The target is a pirin family protein from Dielma fastidiosa, possibly a single domain of it. The site combines strand residues with several loops and the C-terminus, presenting both nonpolar and charged side chains to a helical minibinder of 81 residues.

Target sequence: MIKKIDHQLMGRFHNSWLNTYYHFSFGDYYDAEKMHYGMLRVVNDDTIQPLSGFDLHSHKNMEILTYVVQGECTHRDNDREQTLKRGMMQLMSAGTGIAHSEVNMQDSLLRMIQIWIYPNELDLTPDYQLAALPWHERYNRWLLLASQRDEAPLHLHQDMNIYACELSDAAEIELKVMPLRQVYLVVLEGRVRIEDMLFDAHDGAGIDESTRLKAASWAHVLMFEMAKL

Starting binder sequence: MTAKEALEIVKEYRERGASPEEIHEVQRKAILDLIGQMESPEGLSDEELKEIVKAINILQKEQRPLLGDKLEELYKSFLDN

Here is the predicted structure of the unmutated complex.
Amino acid sequence: MIKKIDHQLMGRFHNSWLNTYYHFSFGDYYDAEKMHYGMLRVVNDDTIQPLSGFDLHSHKNMEILTYVVQGECTHRDNDREQTLKRGMMQLMSAGTGIAHSEVNMQDSLLRMIQIWIYPNELDLTPDYQLAALPWHERYNRWLLLASQRDEAPLHLHQDMNIYACELSDAAEIELKVMPLRQVYLVVLEGRVRIEDMLFDAHDGAGIDESTRLKAASWAHVLMFEMAKL
Amino acid sequence: MTAKEALEIVKEYRERGASPEEIHEVQRKAILDLIGQMESPEGLSDEELKEIVKAINILQKEQRPLLGDKLEELYKSFLDN
């Protein structure tokens, strides 16, 4: 089964500094059939104006990842500051509690994907990790960014595997789904065809059987592979 | 249902020899009910939430023996693409 999540039918938020697609129910957007996908709770596709962002705020008992698509995100928590650039992913394990901010300190647009995943254990010691792998490692292949496995760049506290891929002009890649597993796919940039379905940038897809992706001319995607629910 | 009830109902299905498909379906429904409680605006006590998260984790891990060698093949296949 391949289910298209059309970005034109997603929840939206727009103000003077933020434009967001909500893949799942969030804020004032509620859809009882879009509360989560497996243990994946939030996928927010944020576009943030220069010198703007999310002021200091707190989280508890959530695995929070940020993937930068365009521009740069300045992330601050407690006593640390990090700059996240295109293709980097940060994992913040909030655990017992963390306060942080996310701001576009540049003079151009920031686009990032904010991801919330339910943890497999509560009250972890707060921590954050950064994956800053070379861009080319995702060229026409699935680059593992986060997993429970020790060898993953980001150690995620949930049974979920997160990959990125850049597909060159008309390239194809296999997306394998094992028994009792499911995938959520996000088309970040470009255009992807799966069977007879076309997916534009900002679209999502729920996938529970193995398939092939074909880039229309070029594409950049995230894949979340998890236990089937 | 409670976290304890969720674990017990899945155990009962296993003990009566239910099919893998039936076991997966009752696990799925139990996990979804527990997630729904975590998403409730009324909230849960810290202890209730810990029991729920623990139960979800146990139920998810029970699928791994069925996917043991296949799970390793999946990881290798993704890395080879």
């Amino acid at each position: 089964m391949i289910k298209k999540i059309d970005h034109q039918l997603m929840g939206r938020f727009h103000n003077s500094w933020l434009n967001t697609y909500y893949h799942f129910s969030f804020g004032d957007y509620y859809d009882a059939e879009k509360m989560h996908y497996g243990m994946l709770r939030v996928v927010n596709d944020d576009t943030i104006q220069p010198l703007s962002g999310f002021d200091l705020h707190s989280h508890k008992n959530m695995e929070i990842l940020t993937y930068v698509v365009q521009g740069e995100c300045t992330h601050r928590d407690n006593d640390r500051e990090q700059t996240l650039k295109r293709g980097m992913m940060q994992l913040m394990s909030a655990g017992t509690g963390i306060a942080h901010s996310e701001v576009n300190m540049q003079d151009s647009l920031l686009r990032m994907i904010q991801i919330w995943i339910y943890p497999n254990e509560l009250d972890l010691t707060p921590d954050y990790q950064l994956a800053a792998l070379p861009w080319h490692e995702r060229y026409n292949r699935w680059l593992l960014l986060a997993s429970q496995r020790d060898e993953a760049p980001l150690h995620l506290h949930q049974d979920m595997n997160i990959y990125a891929c850049e597909l060159s002009d008309a390239a194809e890649i296999e997306l394998k789904v094992m028994p009792l597993r499911q995938v959520y796919l996000v088309v970040l940039e470009g255009r992807v065809r799966i069977e007879d379905m076309l997916f534009d940038a900002h679209d999502g897809a729920g996938i529970d059987e193995s398939t092939r992706l074909k880039a229309a001319s070029w594409a950049h995607v995230l894949m979340f592979e998890m236990a089937k629910l | 249902m409670t976290a304890k009830e969720a674990l017990e109902i899945v155990k009962e299905y296993r003990e009566r020899g239910a099919s893998p498909e039936e076991i997966h379906e009752v696990q799925r429904k139990a996990i979804l009910d527990l997630i729904g409680q975590m998403e409730s605006p009324e909230g849960l006590s810290d202890e209730e939430l810990k029991e729920i998260v623990k139960a979800i984790n146990i139920l998810q891990k029970e699928q791994r023996p069925l996917l043991g060698d296949k799970l390793e093949e999946l990881y290798k296949s993704f890395l080879d693409n």

All structures and outcomes here come from computation, and no affinity has been measured. Each candidate is built on and compared with the current lead, initially the starting binder. Substitutions are always in the binder.

## Candidate 1

Lysine 50 to glutamate alters a salt-bridge partner of target Asp123, and phenylalanine 78 to leucine removes a ring lying against target Tyr163, Lys176, Met223 and Glu225. The pair is predicted to be strongly affinity-reducing. No reliable binding mode emerges. Repulsion between binder Glu50 and target Asp123 is plausible, but the substitutions are not separated.

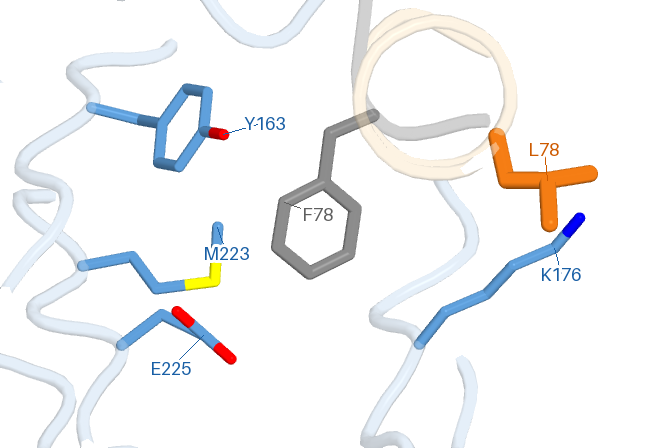
Phenylalanine 78 to leucine, overlaid on the earlier pose near target Tyr163, Lys176, Met223 and Glu225, with the old side chain gray, the new one orange and target residues blue. Throughout, dashed lines are the polar contacts of just the one model drawn; a bond that most other predictions lack is treated as absent in the text.

## Candidate 2

Arginine 64 to lysine changes a loop residue paired with target Asp159, while phenylalanine 78 to threonine removes the same ring as before. Against the current lead, predicted binding ranks about equally, and neither is kept. Binder Lys64 preserves the salt bridge, and Thr78 only grazes target Lys176. The ring appears dispensable, which points toward position 50 in candidate 1.

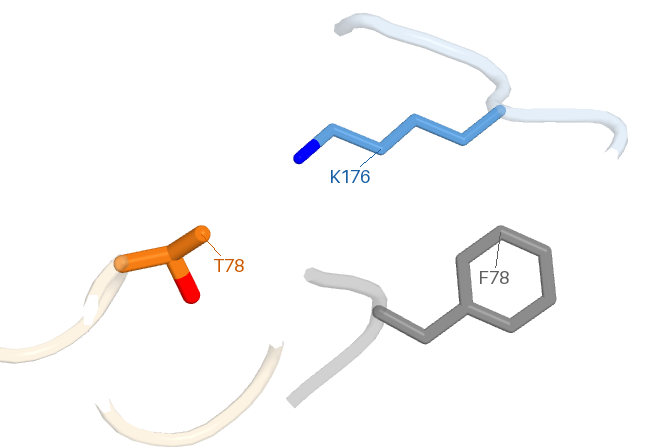
Phenylalanine 78 to threonine beside target Lys176, with the old binder overlaid on the new pose.

## Candidate 3

Arginine 28 to aspartate affects a helix 2 contact with target Leu229. Tyrosine 75 to leucine replaces a helix 4 residue that touches target Arg149 and hydrogen-bonds to Asn161. The binder is expected to bind far less tightly. It cannot be placed with confidence, so the lost hydrogen bond and the charge reversal both remain possible causes.

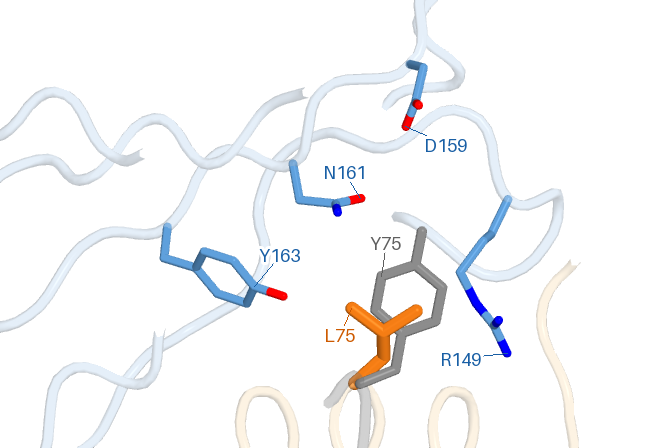
Tyrosine 75 to leucine near target Arg149, Asp159, Asn161 and Tyr163.

## Candidate 4

Glutamine 60 to leucine and leucine 79 to tyrosine replace marginal contacts, the first with target Met39, Gln158 and Ala227, the second with target Leu144 and Arg149. The predicted classification is affinity-enhancing, and this becomes the current lead. Binder Leu60 rests on target Met39. Binder Tyr79 meets target Trp142, Tyr163 and Met223 and hydrogen-bonds to the Lys176 backbone. Both plausibly help by covering nonpolar surface.

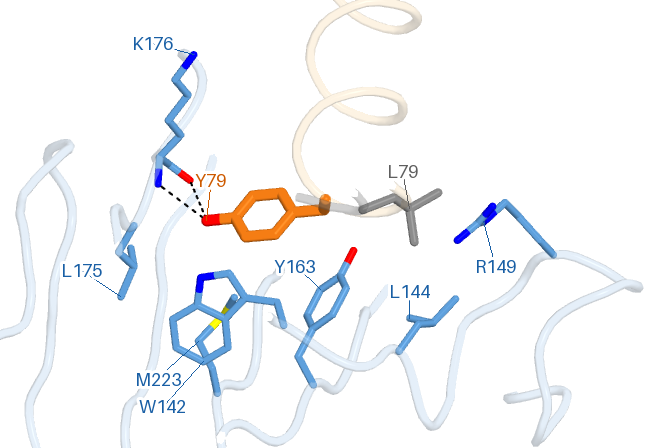
Leucine 79 to tyrosine among target Trp142, Tyr163, Lys176 and Met223.

## Candidate 5

Methionine 38 to leucine changes a contact with target Tyr118, and phenylalanine 78 to leucine changes one now made with target Glu174 and Lys176. Predicted binding ranks level with the current lead, which stands. Binder Leu38 still meets target Tyr118, and Leu78 reaches target Tyr163. Leucine seems an adequate nonpolar replacement at both positions.

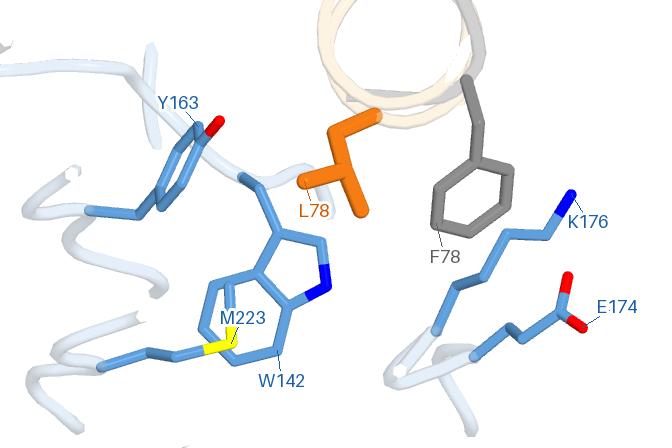
Phenylalanine 78 to leucine near target Tyr163, Glu174 and Lys176.

## Candidate 6

Asparagine 57 to leucine and leucine 60 to alanine alter helix 3 where it touches target Asn120 and Met39, respectively. Much weaker binding is expected. The model finds no dependable placement. Alanine may leave target Met39 uncovered, and leucine may suit the polar Asn120 poorly.

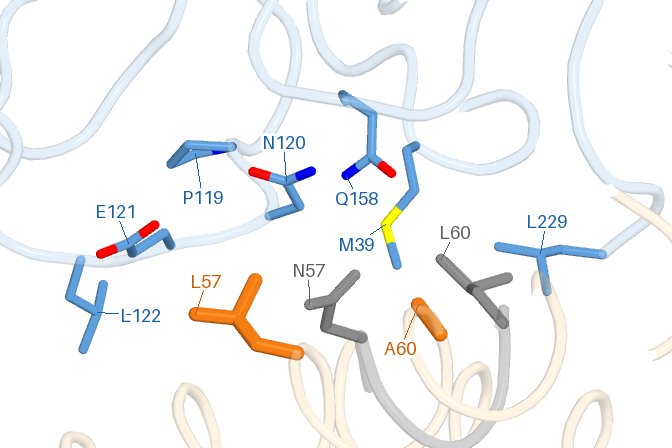
Asparagine 57 to leucine and leucine 60 to alanine near target Met39 and Asn120.

## Candidate 7

Histidine 24 to glutamate and arginine 28 to proline replace helix 2 residues resting on target Leu180 and Leu229, respectively. The variant is classified as affinity-reducing in the prediction. Both contacts persist and so do not explain the decline, although proline may strain the helix.

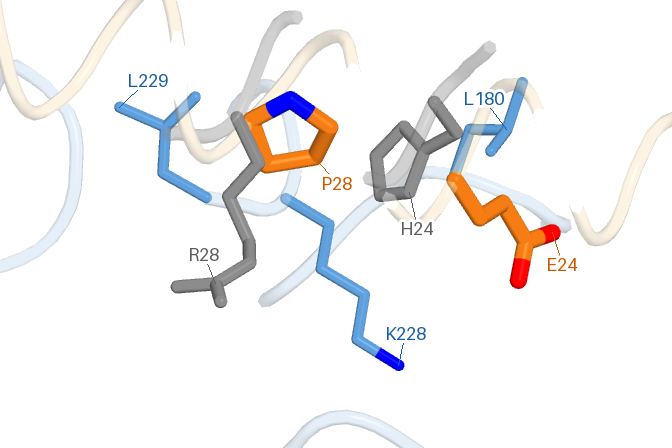
Histidine 24 to glutamate and arginine 28 to proline near target Leu180, Lys228 and Leu229.

## Candidate 8

Isoleucine 56 to leucine reshapes a contact with target Met39, and arginine 64 to tryptophan replaces the partner of target Asp159. The variant ranks far below the current lead for predicted binding. Binder Trp64 leans on target Arg181 but cannot form the salt bridge, and Leu56 only skims target Met39. Either loss could contribute.

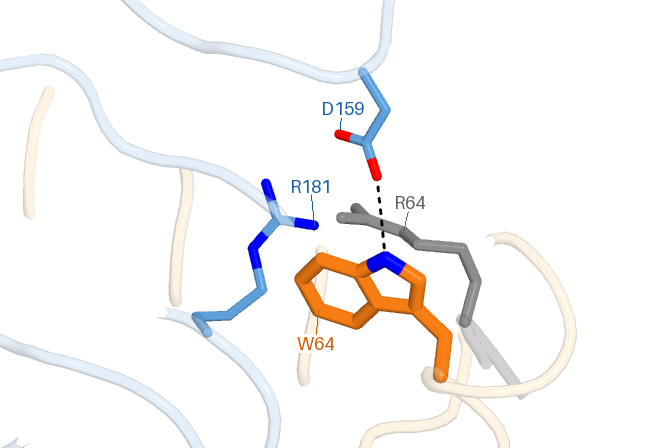
Arginine 64 to tryptophan beside target Asp159 and Arg181.

## Candidate 9

Glutamine 63 to histidine changes a residue loosely adjoining target Leu180, Ala227 and Lys228. Tyrosine 75 to aspartate removes a ring now touching target Met178 and hydrogen-bonding to Glu225. The binder is expected to bind about as tightly, and the current lead stands. Binder His63 hydrogen-bonds to the target Lys228 backbone, perhaps offsetting the placement of Asp75 near the like-charged target Glu225. Tyrosine seems not to be essential here.

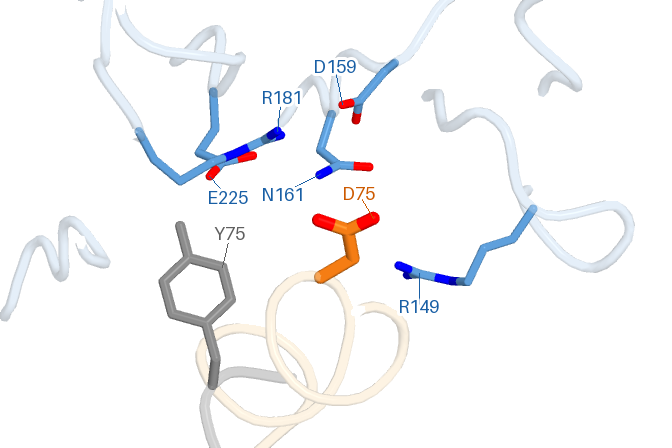
Tyrosine 75 to aspartate near target Asp159, Arg181 and Glu225, with the old binder overlaid on the new pose.

## Candidate 10

Isoleucine 35 to histidine alters a contact with target His36 and Met39. Tyrosine 79 to lysine removes the ring from target Trp142, Tyr163 and Met223. The prediction classes the pair as affinity-reducing. Binder His35 keeps its partners and adds target Tyr118 and Leu229, but neighboring binder contacts lapse, and Lys79 finds no lasting partner. Vacating the aromatic patch is a likely contributor.

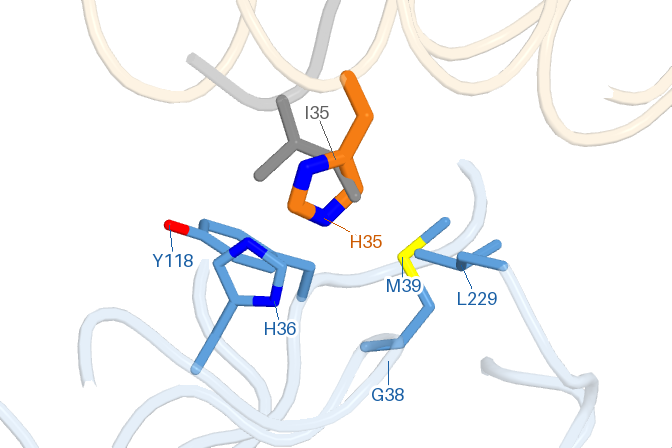
Isoleucine 35 to histidine near target His36, Met39, Tyr118 and Leu229.

## Candidate 11

Glutamine 63 to methionine revisits the loose contact near target Leu180, Ala227 and Lys228, and leucine 67 to proline changes a loop residue touching target Pro179. Predicted binding ranks far above the current lead, which this candidate replaces. Binder Met63 reaches target Leu229. Binder Pro67 makes no stable contact, but nearby Arg64, Pro65 and Asp69 settle against target Asp159, Arg181 and Arg149, respectively. A new nonpolar contact and a stiffer loop may both contribute.

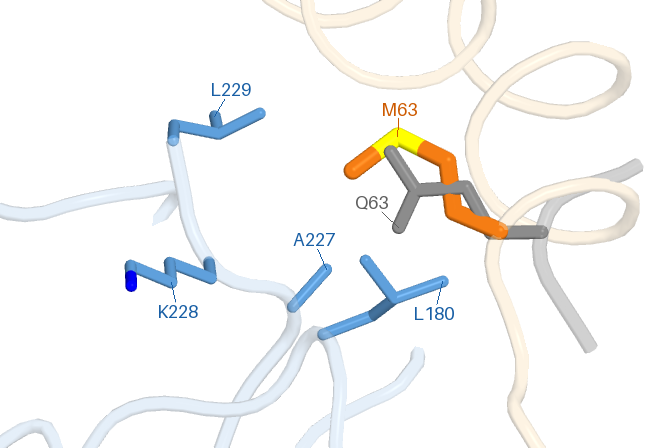
Glutamine 63 to methionine near target Leu180, Ala227, Lys228 and Leu229.

## Candidate 12

Proline 65 to serine changes the loop contact with target Arg181, and tyrosine 79 to leucine replaces the ring against target Trp142, Tyr163, Lys176 and Met223. The binder is expected to bind less tightly. Neither new residue holds a contact. Leucine probably lacks the reach of tyrosine and has no hydroxyl for the backbone hydrogen bond, while serine may loosen the loop.

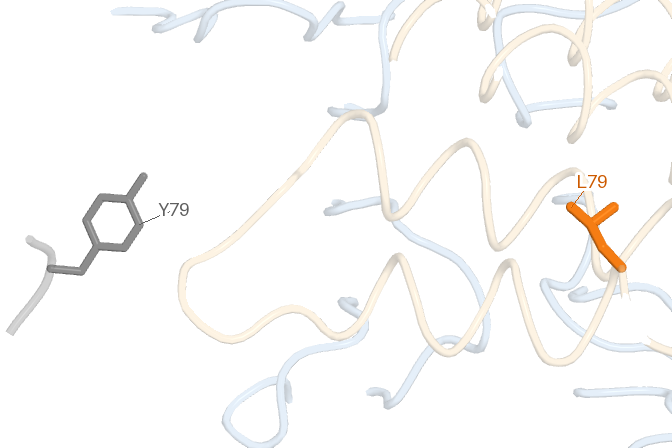
Tyrosine 79 to leucine, with the old binder overlaid on the new pose and no target residue close enough to draw.

## Candidate 13

Leucine 32 to valine shortens a residue that brushes target His36 and Leu229, and arginine 64 to lysine again changes the partner of target Asp159. The predicted effect is strongly affinity-reducing. Binder Val32 stays marginal, Lys64 loses the salt bridge, and Met63 leaves target Leu229. Lysine held that bridge in candidate 2, so the altered loop or the accompanying valine may make the difference.

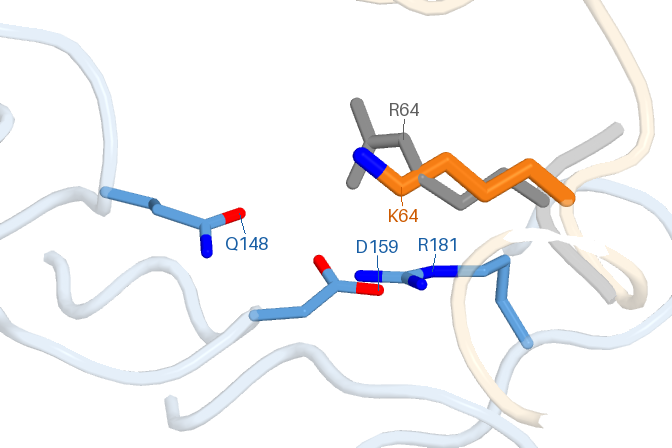
Arginine 64 to lysine near target Gln148, Asp159 and Arg181.

## Candidate 14

Arginine 28 to asparagine and aspartate 69 to glutamate change contacts with target Leu229 and Arg149, respectively. The variant ranks alongside the current lead in predicted binding and is not adopted. Binder Asn28 retains its contact, suggesting that a positive charge is unnecessary there. Binder Glu69 gains a salt bridge to target Arg149 but approaches Glu151, and these effects may cancel.

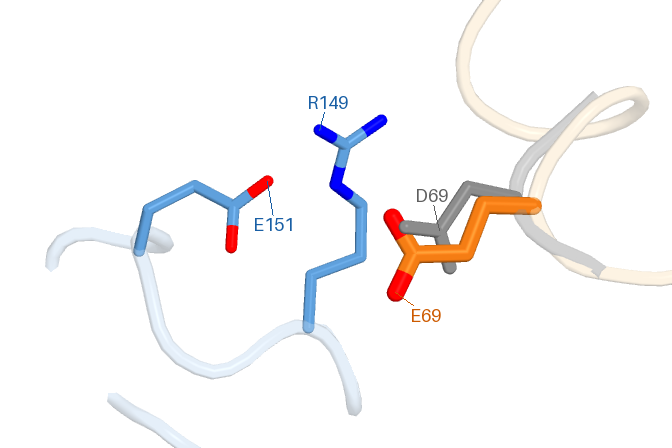
Aspartate 69 to glutamate near target Arg149 and Glu151.

## Candidate 15

Isoleucine 31 to valine trims a contact with target Leu229, and leucine 71 to phenylalanine enlarges a residue against target Met178 and Arg181. Weaker binding is expected. Binder Val31 keeps its partner, but Phe71 loses target Met178 and Met63 loses target Leu229. The ring may shift the fit, and salt bridges gained elsewhere apparently do not compensate.

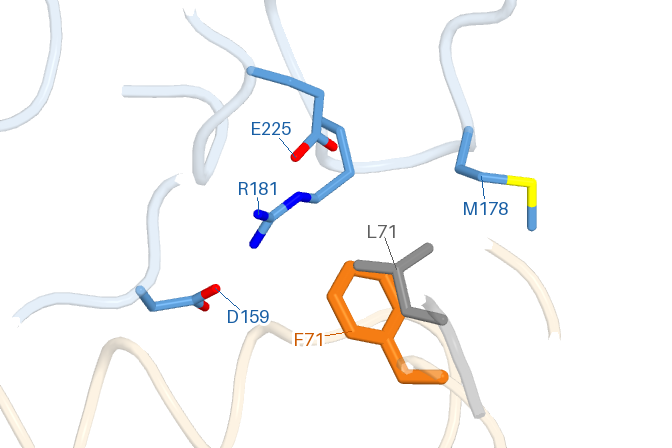
Leucine 71 to phenylalanine near target Asp159, Met178, Arg181 and Glu225.

## Candidate 16

Methionine 63 to leucine alters the contact with target Leu229, and phenylalanine 78 to lysine alters that with target Lys176. The pair is modelled as strongly affinity-reducing. Binder Leu63 lies against target Leu180 and Ala227 instead, Lys78 has no persistent contact, and helix 4 contacts rearrange. Leucine's branched shape may fit poorly, and target Lys176 may repel the new lysine.

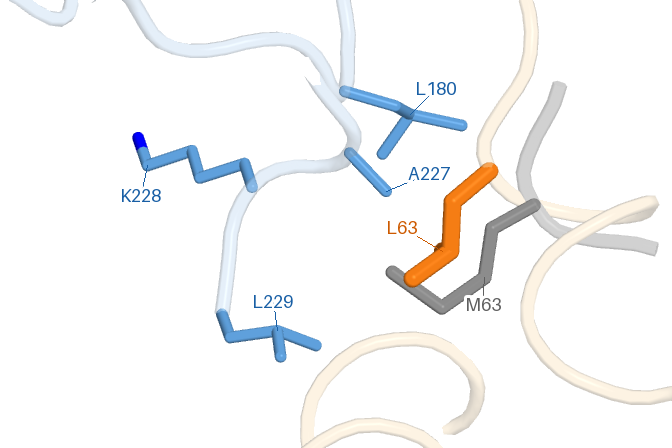
Methionine 63 to leucine near target Leu180, Ala227, Lys228 and Leu229.

## Candidate 17

Leucine 49 to isoleucine changes a faint contact with target Leu122, and asparagine 57 to histidine changes a contact with target Asn120. Predicted binding ranks about equally with the current lead, which is retained. Both contacts survive, consistent with conservative replacements. Binder Met63 loses target Leu229 without evident cost, so that contact alone is unlikely to explain candidate 11.

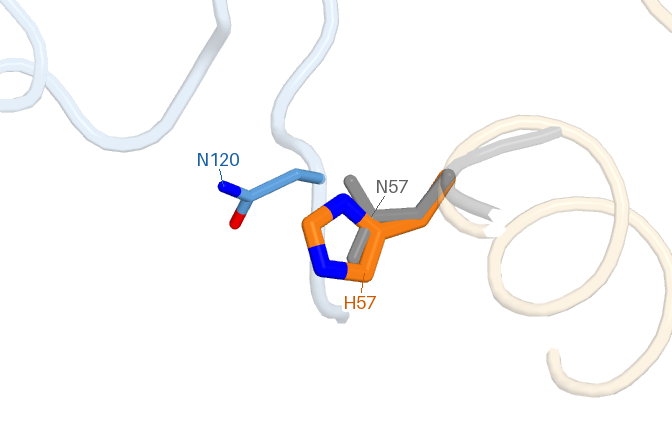
Asparagine 57 to histidine beside target Asn120.

## Final design and target preferences

Candidate 11 is the best design overall, with a confidently modelled interface and predicted binding far above that of the start. It carries glutamine 60 to leucine, glutamine 63 to methionine, leucine 67 to proline and leucine 79 to tyrosine.

Final binder sequence: MTAKEALEIVKEYRERGASPEEIHEVQRKAILDLIGQMESPEGLSDEELKEIVKAINILLKEMRPLPGDKLEELYKSFYDN

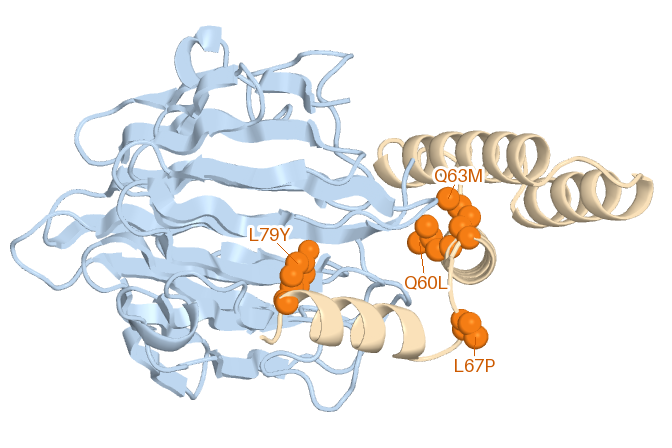
The final complex, with the target pale blue, the binder pale orange and side chains that differ from the start as orange spheres.

Because substitutions came in pairs, single-position preferences remain inferences. The predictions favor nonpolar coverage of the target, with binder Ile35, Ile56 and Leu60 around target Met39, binder Ile31 and Met63 at target Leu229, and binder Leu71 at target Met178. They also favor tyrosine at binder position 79, which covers target Trp142, Tyr163 and Met223 while hydrogen-bonding to the backbone. Polar anchoring comes from binder Lys50 and Arg64, paired with target Asp123 and Asp159, and the favored binder loop has prolines at 65 and 67.

Binder positions 38, 49, 57 and 69 accept similar side chains, and position 78 accepts leucine or threonine. The predictions argue against designs that place an acid at binder position 50, aspartate or proline at 28, alanine at 60, leucine at 63, phenylalanine at 71, lysine at 78 or a nonaromatic residue at 79, or that give up the salt bridge from position 64.